# A nanobody against a purple acid phosphatase N-terminal domain-containing protein

The surface covered by this nanobody was a patch of strands and neighbouring loops, with aromatic, aliphatic and charged side chains close together. It belonged to the target, a purple acid phosphatase N-terminal domain-containing protein from Paenibacillus, possibly represented here by just one domain. Every structure and outcome that follows was computed, and none was confirmed by experiment.

Target: MAKDDYGNYVKSEVYKFTTLSLSEPLIITGVQAYSTGTTFTKFEWSTNHNATSALYFGVDPLNLDQTAITVEDGGTLHLAYADQLTPGTTYYYQVVAKDDYGNYVKSEVYKFTTLTENK

Starting nanobody: QVQLVESGGGSVQPGESLRLSCQASGRSFSRSAMAWYRQAPGKQRELVARIFPDGDTTYGDSAWGRFTISRDNTRNTVYLQMTSLNVEDTAVYYCNGKGPSENSDRIVEDYWGRGTQVTVSS

Here is the predicted structure of the unmutated complex.
Amino acid sequence: MAKDDYGNYVKSEVYKFTTLSLSEPLIITGVQAYSTGTTFTKFEWSTNHNATSALYFGVDPLNLDQTAITVEDGGTLHLAYADQLTPGTTYYYQVVAKDDYGNYVKSEVYKFTTLTENK
Amino acid sequence: QVQLVESGGGSVQPGESLRLSCQASGRSFSRSAMAWYRQAPGKQRELVARIFPDGDTTYGDSAWGRFTISRDNTRNTVYLQMTSLNVEDTAVYYCNGKGPSENSDRIVEDYWGRGTQVTVSS
Repeated sequence: MAKDDYGNYVKSEVYKFTTLSLSEPLIITGVQAYSTGTTFTKFEWSTNHNATSALYFGVDPLNLDQTAITVEDGGTLHLAYADQLTPGTTYYYQVVAKDDYGNYVKSEVYKFTTLTENK
Repeated sequence: QVQLVESGGGSVQPGESLRLSCQASGRSFSRSAMAWYRQAPGKQRELVARIFPDGDTTYGDSAWGRFTISRDNTRNTVYLQMTSLNVEDTAVYYCNGKGPSENSDRIVEDYWGRGTQVTVSS
């Protein structure tokens, strides 16, 4: 991306992006927590085309104040994890995703429960 | 600031083994997912292996059955044991870490090493 072409380049690229954006809505699927332990869980989700995304979580479904560590993103397969969780605790989580065409979507809110420490 | 330094690359013949090491600086290593990627000339960078903080691993298609990722959190080091090497394994191998920032648990940082060359030729 050249600096001296900002105005002209933007006009041309805007036309191209507008055409593509009108043809492909952004959809999040397959959202789940997995390998959930006492203090750790992994997450996965998919998008129908390339997107950047984030997963928010917390103990209050109306205030998802923590962010998972995303390890795979930018394509259609997305992976994340969270650590330092409290054992035996239900957490709620939601994925947000955004593509290069300005689409922004949120998943449903899901939940998982960490294992208890028996004994 | 986290820095990653790879070592262990070199030239070998087909069928031989190499062990790559990646030394991490900083206090967030044990909470970071660590990975090895590789890039051959003219090709896109591809995942070779990943290891999560809980010890679970994933492998890319190219590493199937021949490579093993491991980590030592006391030494802030991740390893890639490569066996049965062939000419298609020739590439620059990069260490990667994704984890919490040194200054904030709410910021995820993505760290890359400078790479180490592996060359397999007869």

Numbering runs sequentially along each chain, without an antibody scheme. The target's strands contributed K42, I69, T70, V71, E72 and Y81, and its loops F40, D83 and Q84. Each variant was built on the running best, initially the starting nanobody, and compared with it.

## 1. S32→G + D56→F

This pair gave a far poorer predicted binder, with no reliable pose. In the binder's CDR1, S32 had only grazed target Y81, while D56 in CDR2 had formed a salt bridge with target K42. Phenylalanine cannot replace that charge pairing, and glycine can loosen a loop, so either could have been responsible.

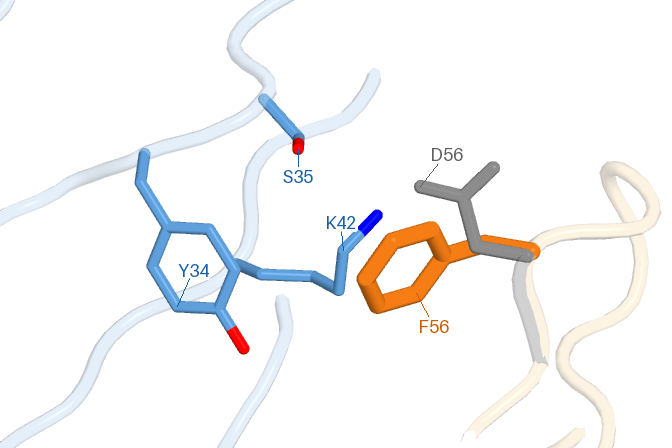
D56→F, overlaid on the earlier pose near target Y34, S35 and K42, with the old side chain gray, the new one orange and target residues blue. Here and below, any dashes link polar atoms that lie close in one sampled model; only those that persist from model to model count as bonds in the text.

## 2. D54→M + V108→P

Again the result was a much poorer predicted binder, one that could not be placed with confidence. Binder D54 in CDR2 had rested on target F40 and paired with K42, and V108 in CDR3 had leaned on target I69. Methionine removed a charge and proline constrained the backbone, but their effects could not be separated.

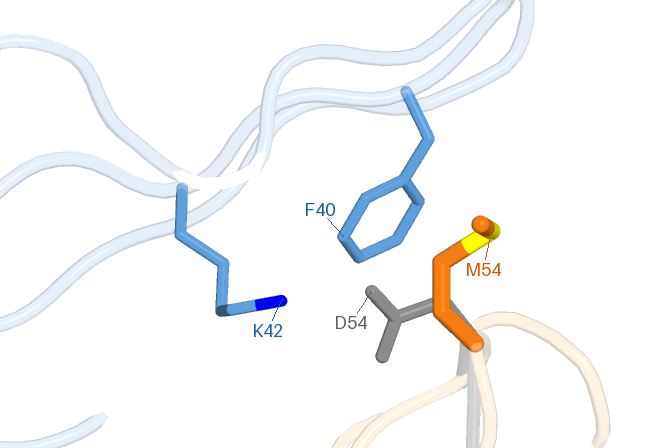
D54→M, overlaid on the earlier pose beside target F40 and K42.

## 3. R31→L + V108→K

These substitutions made a far poorer predicted binder, and the pose became uncertain. Binder R31 in CDR1 had formed a salt bridge with target D83, lain against Q84 and made a backbone hydrogen bond to Y81. Leucine gave up the charge, while lysine introduced one where V108 had met the hydrophobic target I69.

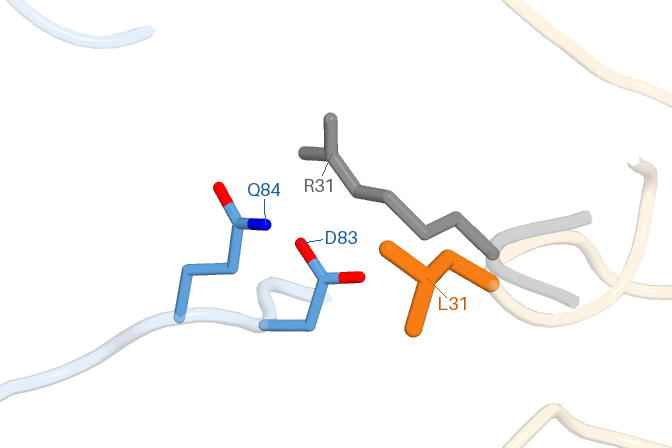
R31→L, overlaid on the earlier pose beside target D83 and Q84.

## 4. R31→Y + F52→Q

A markedly poorer predicted binder followed, also without a dependable pose. Tyrosine lacks the positive charge that binder R31 had offered target D83. In CDR2, glutamine replaced a ring that had sat against target K42, V71 and Y81, so the variant may have suffered in both places.

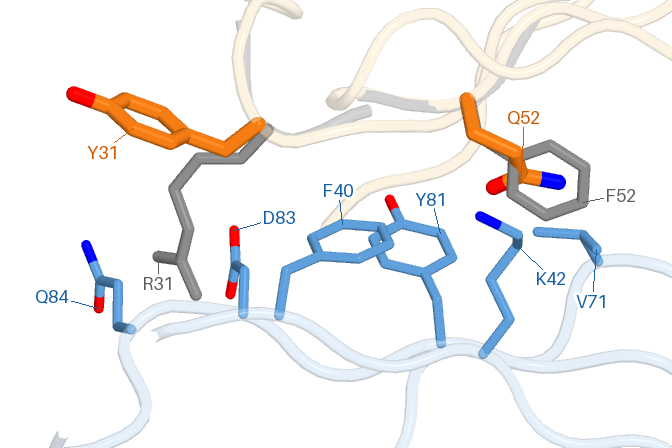
R31→Y + F52→Q, overlaid on the earlier pose among target F40, K42, V71, Y81, D83 and Q84.

## 5. D54→N

This variant was a better predicted binder and became the running best. Binder N54 kept the contact with target F40 but gave up the salt bridge to K42. Asparagine is nearly the shape of aspartate, and a neutral group may be easier to settle against an aromatic ring, particularly with binder D56 available to balance the lysine.

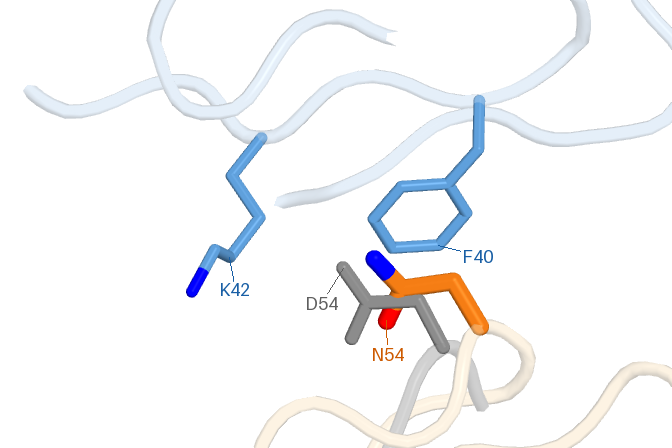
D54→N beside target F40 and K42.

## 6. R50→A

On its own, this substitution produced a far poorer predicted binder. R50, in the binder's CDR2, had lain across target V71 and E72 and formed a salt bridge with the latter. Alanine hardly reached V71, and binder A33 lost its backbone hydrogen bond to target Y81.

New contacts appeared, from binder A33 to target V71, Y37 to target E72 and D56 to target S35. They apparently could not replace the arginine's reach and charge.

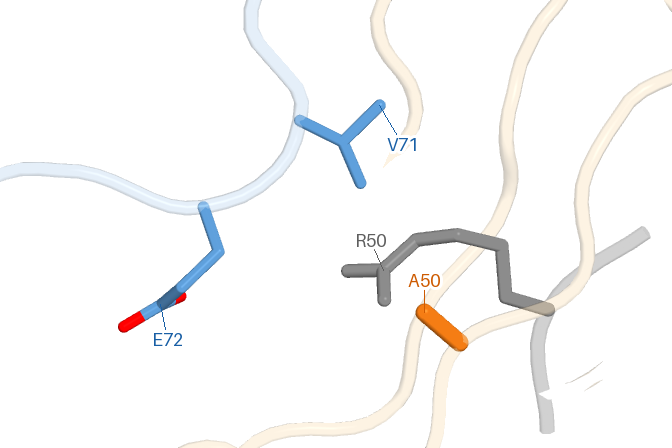
R50→A beside target V71 and E72.

## 7. R50→I + F52→L

The combination was a much poorer predicted binder. Binder I50 still touched target V71 but not E72, and L52 retained F40, K42 and Y81 while losing V71 and L79. Binder P53 also came off target F40, and K98 lost its backbone hydrogen bond to Y81. Shorter aliphatic groups seemed inadequate substitutes for the charge and the ring.

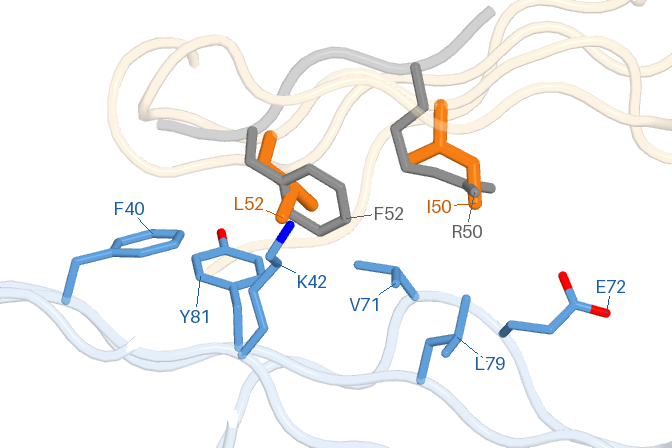
R50→I + F52→L among target F40, K42, V71, E72, L79 and Y81.

## 8. A33→W + N54→V

Here too the variant was a far poorer predicted binder, with no trustworthy pose. Binder A33 in CDR1 had nestled against target Y81, close enough for a backbone hydrogen bond, so tryptophan may have been too bulky. Valine also replaced the polar N54 beside target F40, leaving the cause unresolved.

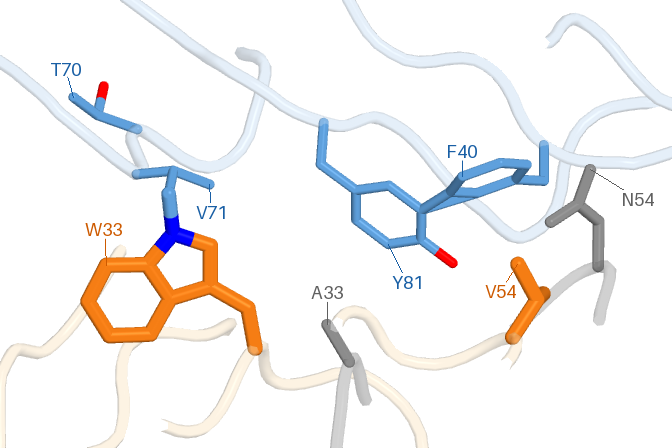
A33→W + N54→V near target F40, T70, V71 and Y81.

## 9. D105→G

This variant was neither a noticeably better nor a poorer predicted binder, and the running best stood. Neither residue at this CDR3 position made lasting contact with the target, which fitted the lack of effect.

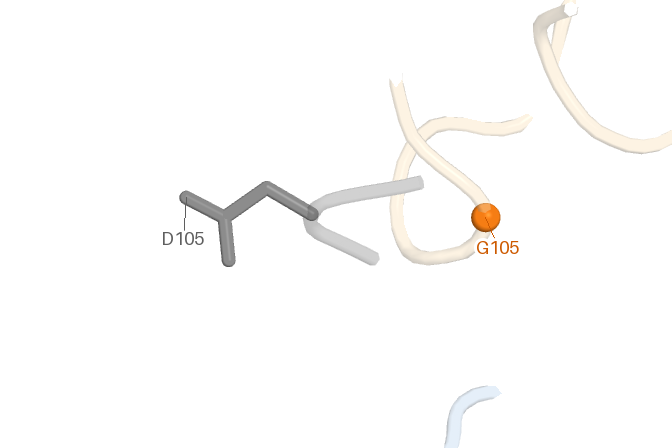
D105→G, with the old binder overlaid on the new pose and no target residue close enough to draw.

## 10. F52→Y + K98→R

Together these gave a better predicted binder, and both were carried forward. Binder Y52 kept the ring's contacts with target F40, K42, V71 and Y81, though not L79. In CDR3, R98 preserved the lysine's contact with target V71 and its backbone hydrogen bond to Y81. It also reached target T70, hydrogen bonding to both side chain and backbone.

Arginine's broad array of hydrogen bond donors offered a plausible explanation, but neither substitution was tested alone.

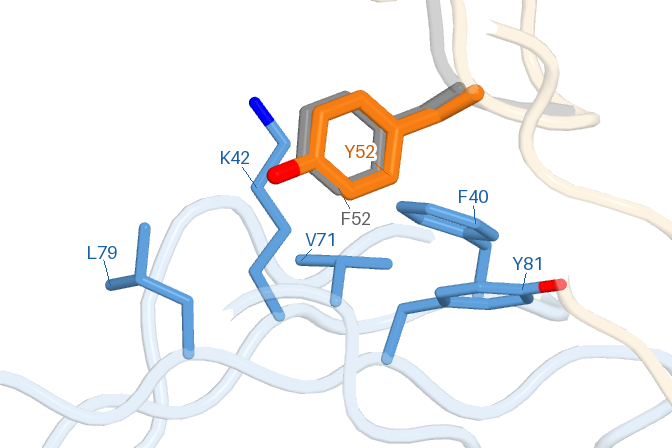
F52→Y among target F40, K42, V71, L79 and Y81.

## 11. A33→V + R98→K

This pair yielded a poorer predicted binder. Binder K98 touched target V71 but made none of the arginine's hydrogen bonds to T70 or Y81. V33 met both V71 and Y81, yet lost the backbone hydrogen bond to Y81, and binder R50 lost its bond to the V71 backbone. The branched valine may have nudged the chains apart, although the return to lysine could also have contributed.

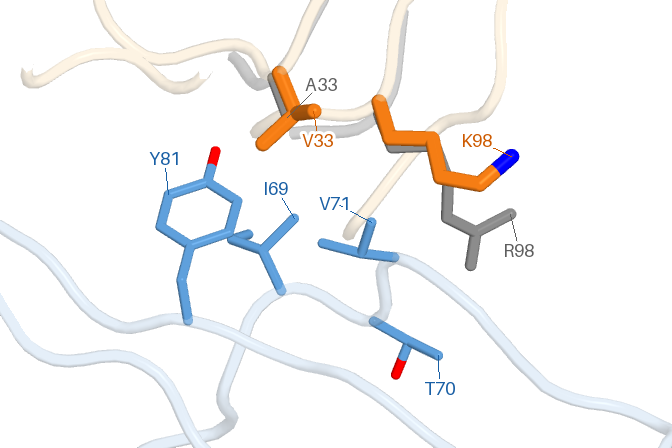
A33→V + R98→K near target I69, T70, V71 and Y81.

## 12. S28→L + V108→I

A better predicted binder emerged and took over as the running best. Binder position 28, in CDR1, had no persistent target contact before or after. I108 stayed against target I69, where its extra carbon may have improved the hydrophobic fit. However, binder R98 lost contact with target V71, and R106 lost a hydrogen bond to the backbone of target D65, so the contacts did not clearly explain the gain.

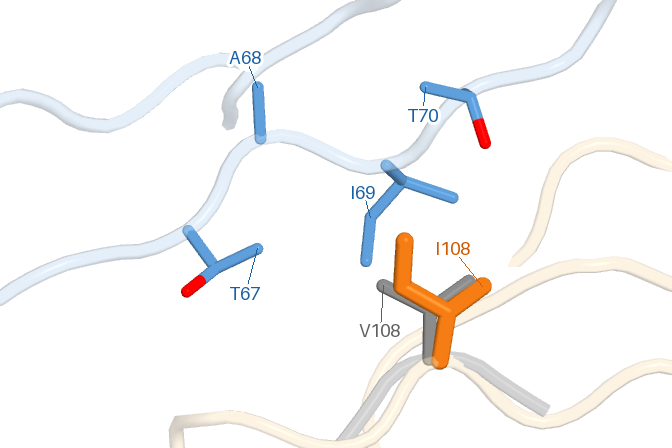
V108→I beside target T67, A68, I69 and T70.

## 13. R50→N + I108→Q

The resulting variant was a poorer predicted binder. Binder N50 only brushed target V71, giving up the hydrogen bond to its backbone and the salt bridge with E72. Q108 kept target I69 and gained hydrogen bonds to T70, while binder R98 left T70 and bonded to the V71 backbone instead. The glutamine's new bonds thus looked more like an exchange than an addition.

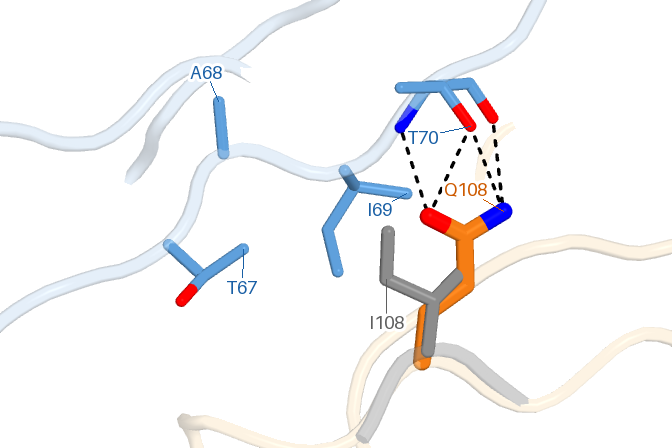
I108→Q beside target T67, A68, I69 and T70.

## 14. R31→L

Tested alone, this substitution gave a far poorer predicted binder that lacked a credible pose. In the running best, binder R31 had a salt bridge to target D83 and a hydrogen bond to Q84, besides its backbone bond to Y81. Leucine's side chain could supply neither, suggesting that this polar edge of the site called for a long, positively charged partner.

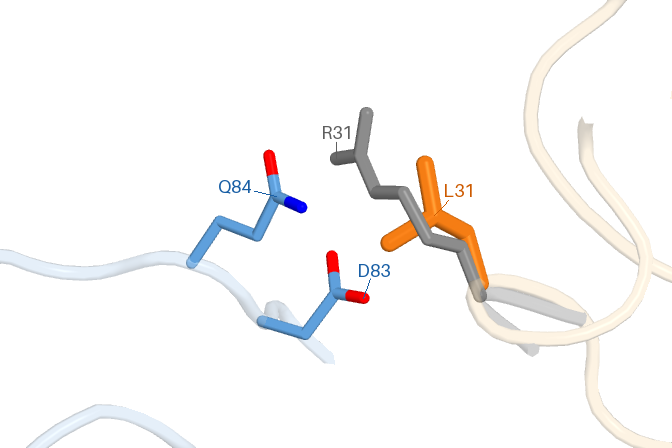
R31→L, overlaid on the earlier pose next to target D83 and Q84.

## 15. S32→N

This small change made a far poorer predicted binder, with no settled pose. Binder S32 had scarcely touched target Y81, so its contacts did not explain the loss. Lying between R31 and A33, it may have helped shape the backbone that met Y81.

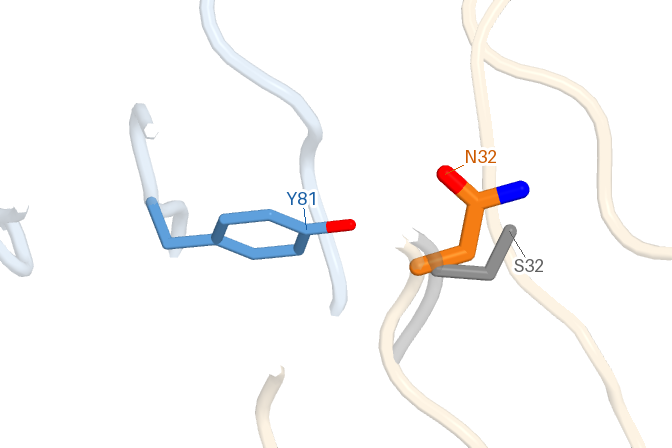
S32→N, overlaid on the earlier pose beside target Y81.

## 16. S32→K + R106→H

With these substitutions the nanobody was a poorer predicted binder. Binder K32, like the serine, only grazed target Y81. In CDR3, R106 had skimmed target Y56, L64, D65 and T67, whereas the shorter histidine made no steady contact. Such faint contacts left the cause unclear, though the pose survived a long side chain at position 32.

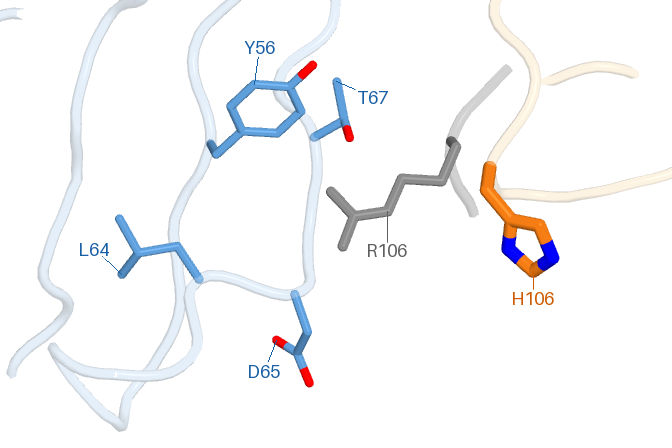
R106→H near target Y56, L64, D65 and T67.

## 17. S32→T + P100→L

This variant proved a far poorer predicted binder. Binder T32 still brushed target Y81, and L100 in CDR3 still lay on target I69, but binder P53 lost its contact with target F40. With so little visible change, altered loop shape was a possible cause, since threonine adds a branch and leucine lacks proline's rigidity.

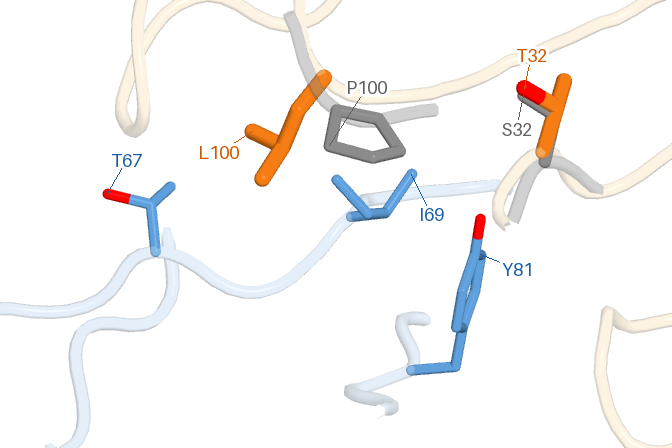
S32→T + P100→L near target T67, I69 and Y81.

## 18. P53→E + P100→L

Replacing both prolines left a much poorer predicted binder whose pose could not be established. Binder P53 in CDR2 had sat against the rings of target F40 and Y81, and P100 against target I69. Glutamate brought a negative charge to an aromatic patch near target D83, and both loops may have lost useful stiffness.

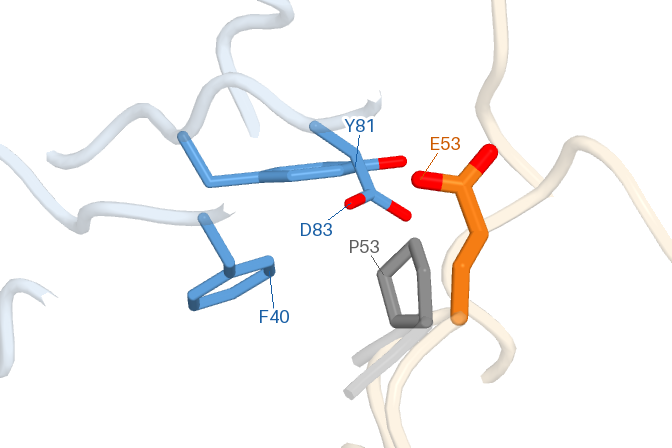
P53→E near target F40, Y81 and D83.

## What this target wants from a binder

The best design was variant 12, carrying S28→L + F52→Y + D54→N + K98→R + V108→I. It was a far better predicted binder than the starting nanobody, with a confidently modelled interface.

Final nanobody: QVQLVESGGGSVQPGESLRLSCQASGRLFSRSAMAWYRQAPGKQRELVARIYPNGDTTYGDSAWGRFTISRDNTRNTVYLQMTSLNVEDTAVYYCNGRGPSENSDRIIEDYWGRGTQVTVSS

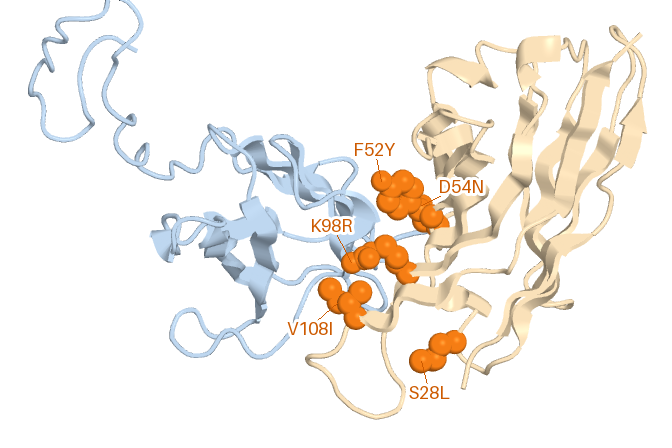
The final complex, with the target pale blue, the binder pale orange and side chains that differ from the start as orange spheres.

The predictions favored arginines at binder positions 31 and 50, facing target D83 and E72, along with serine at 32 and a neutral asparagine at 54 against target F40. Substitutions tested alone supported each of these preferences.

Evidence for the rest came from paired changes. Around target Y81, V71 and F40, the favored designs had a small alanine at binder position 33, an aromatic ring at 52 and proline at 53. They kept D56 opposite target K42, used R98 to hydrogen bond with target T70, and covered target I69 with P100 and a branched hydrophobic residue at 108.

The predictions argued against removing the charge at 31 or 50 or altering S32 and, less certainly, against enlarging A33 or replacing the interface prolines. The gains they favored came with conservative substitutions at contacting positions, which refined the fit while preserving the backbone hydrogen bonds to target Y81.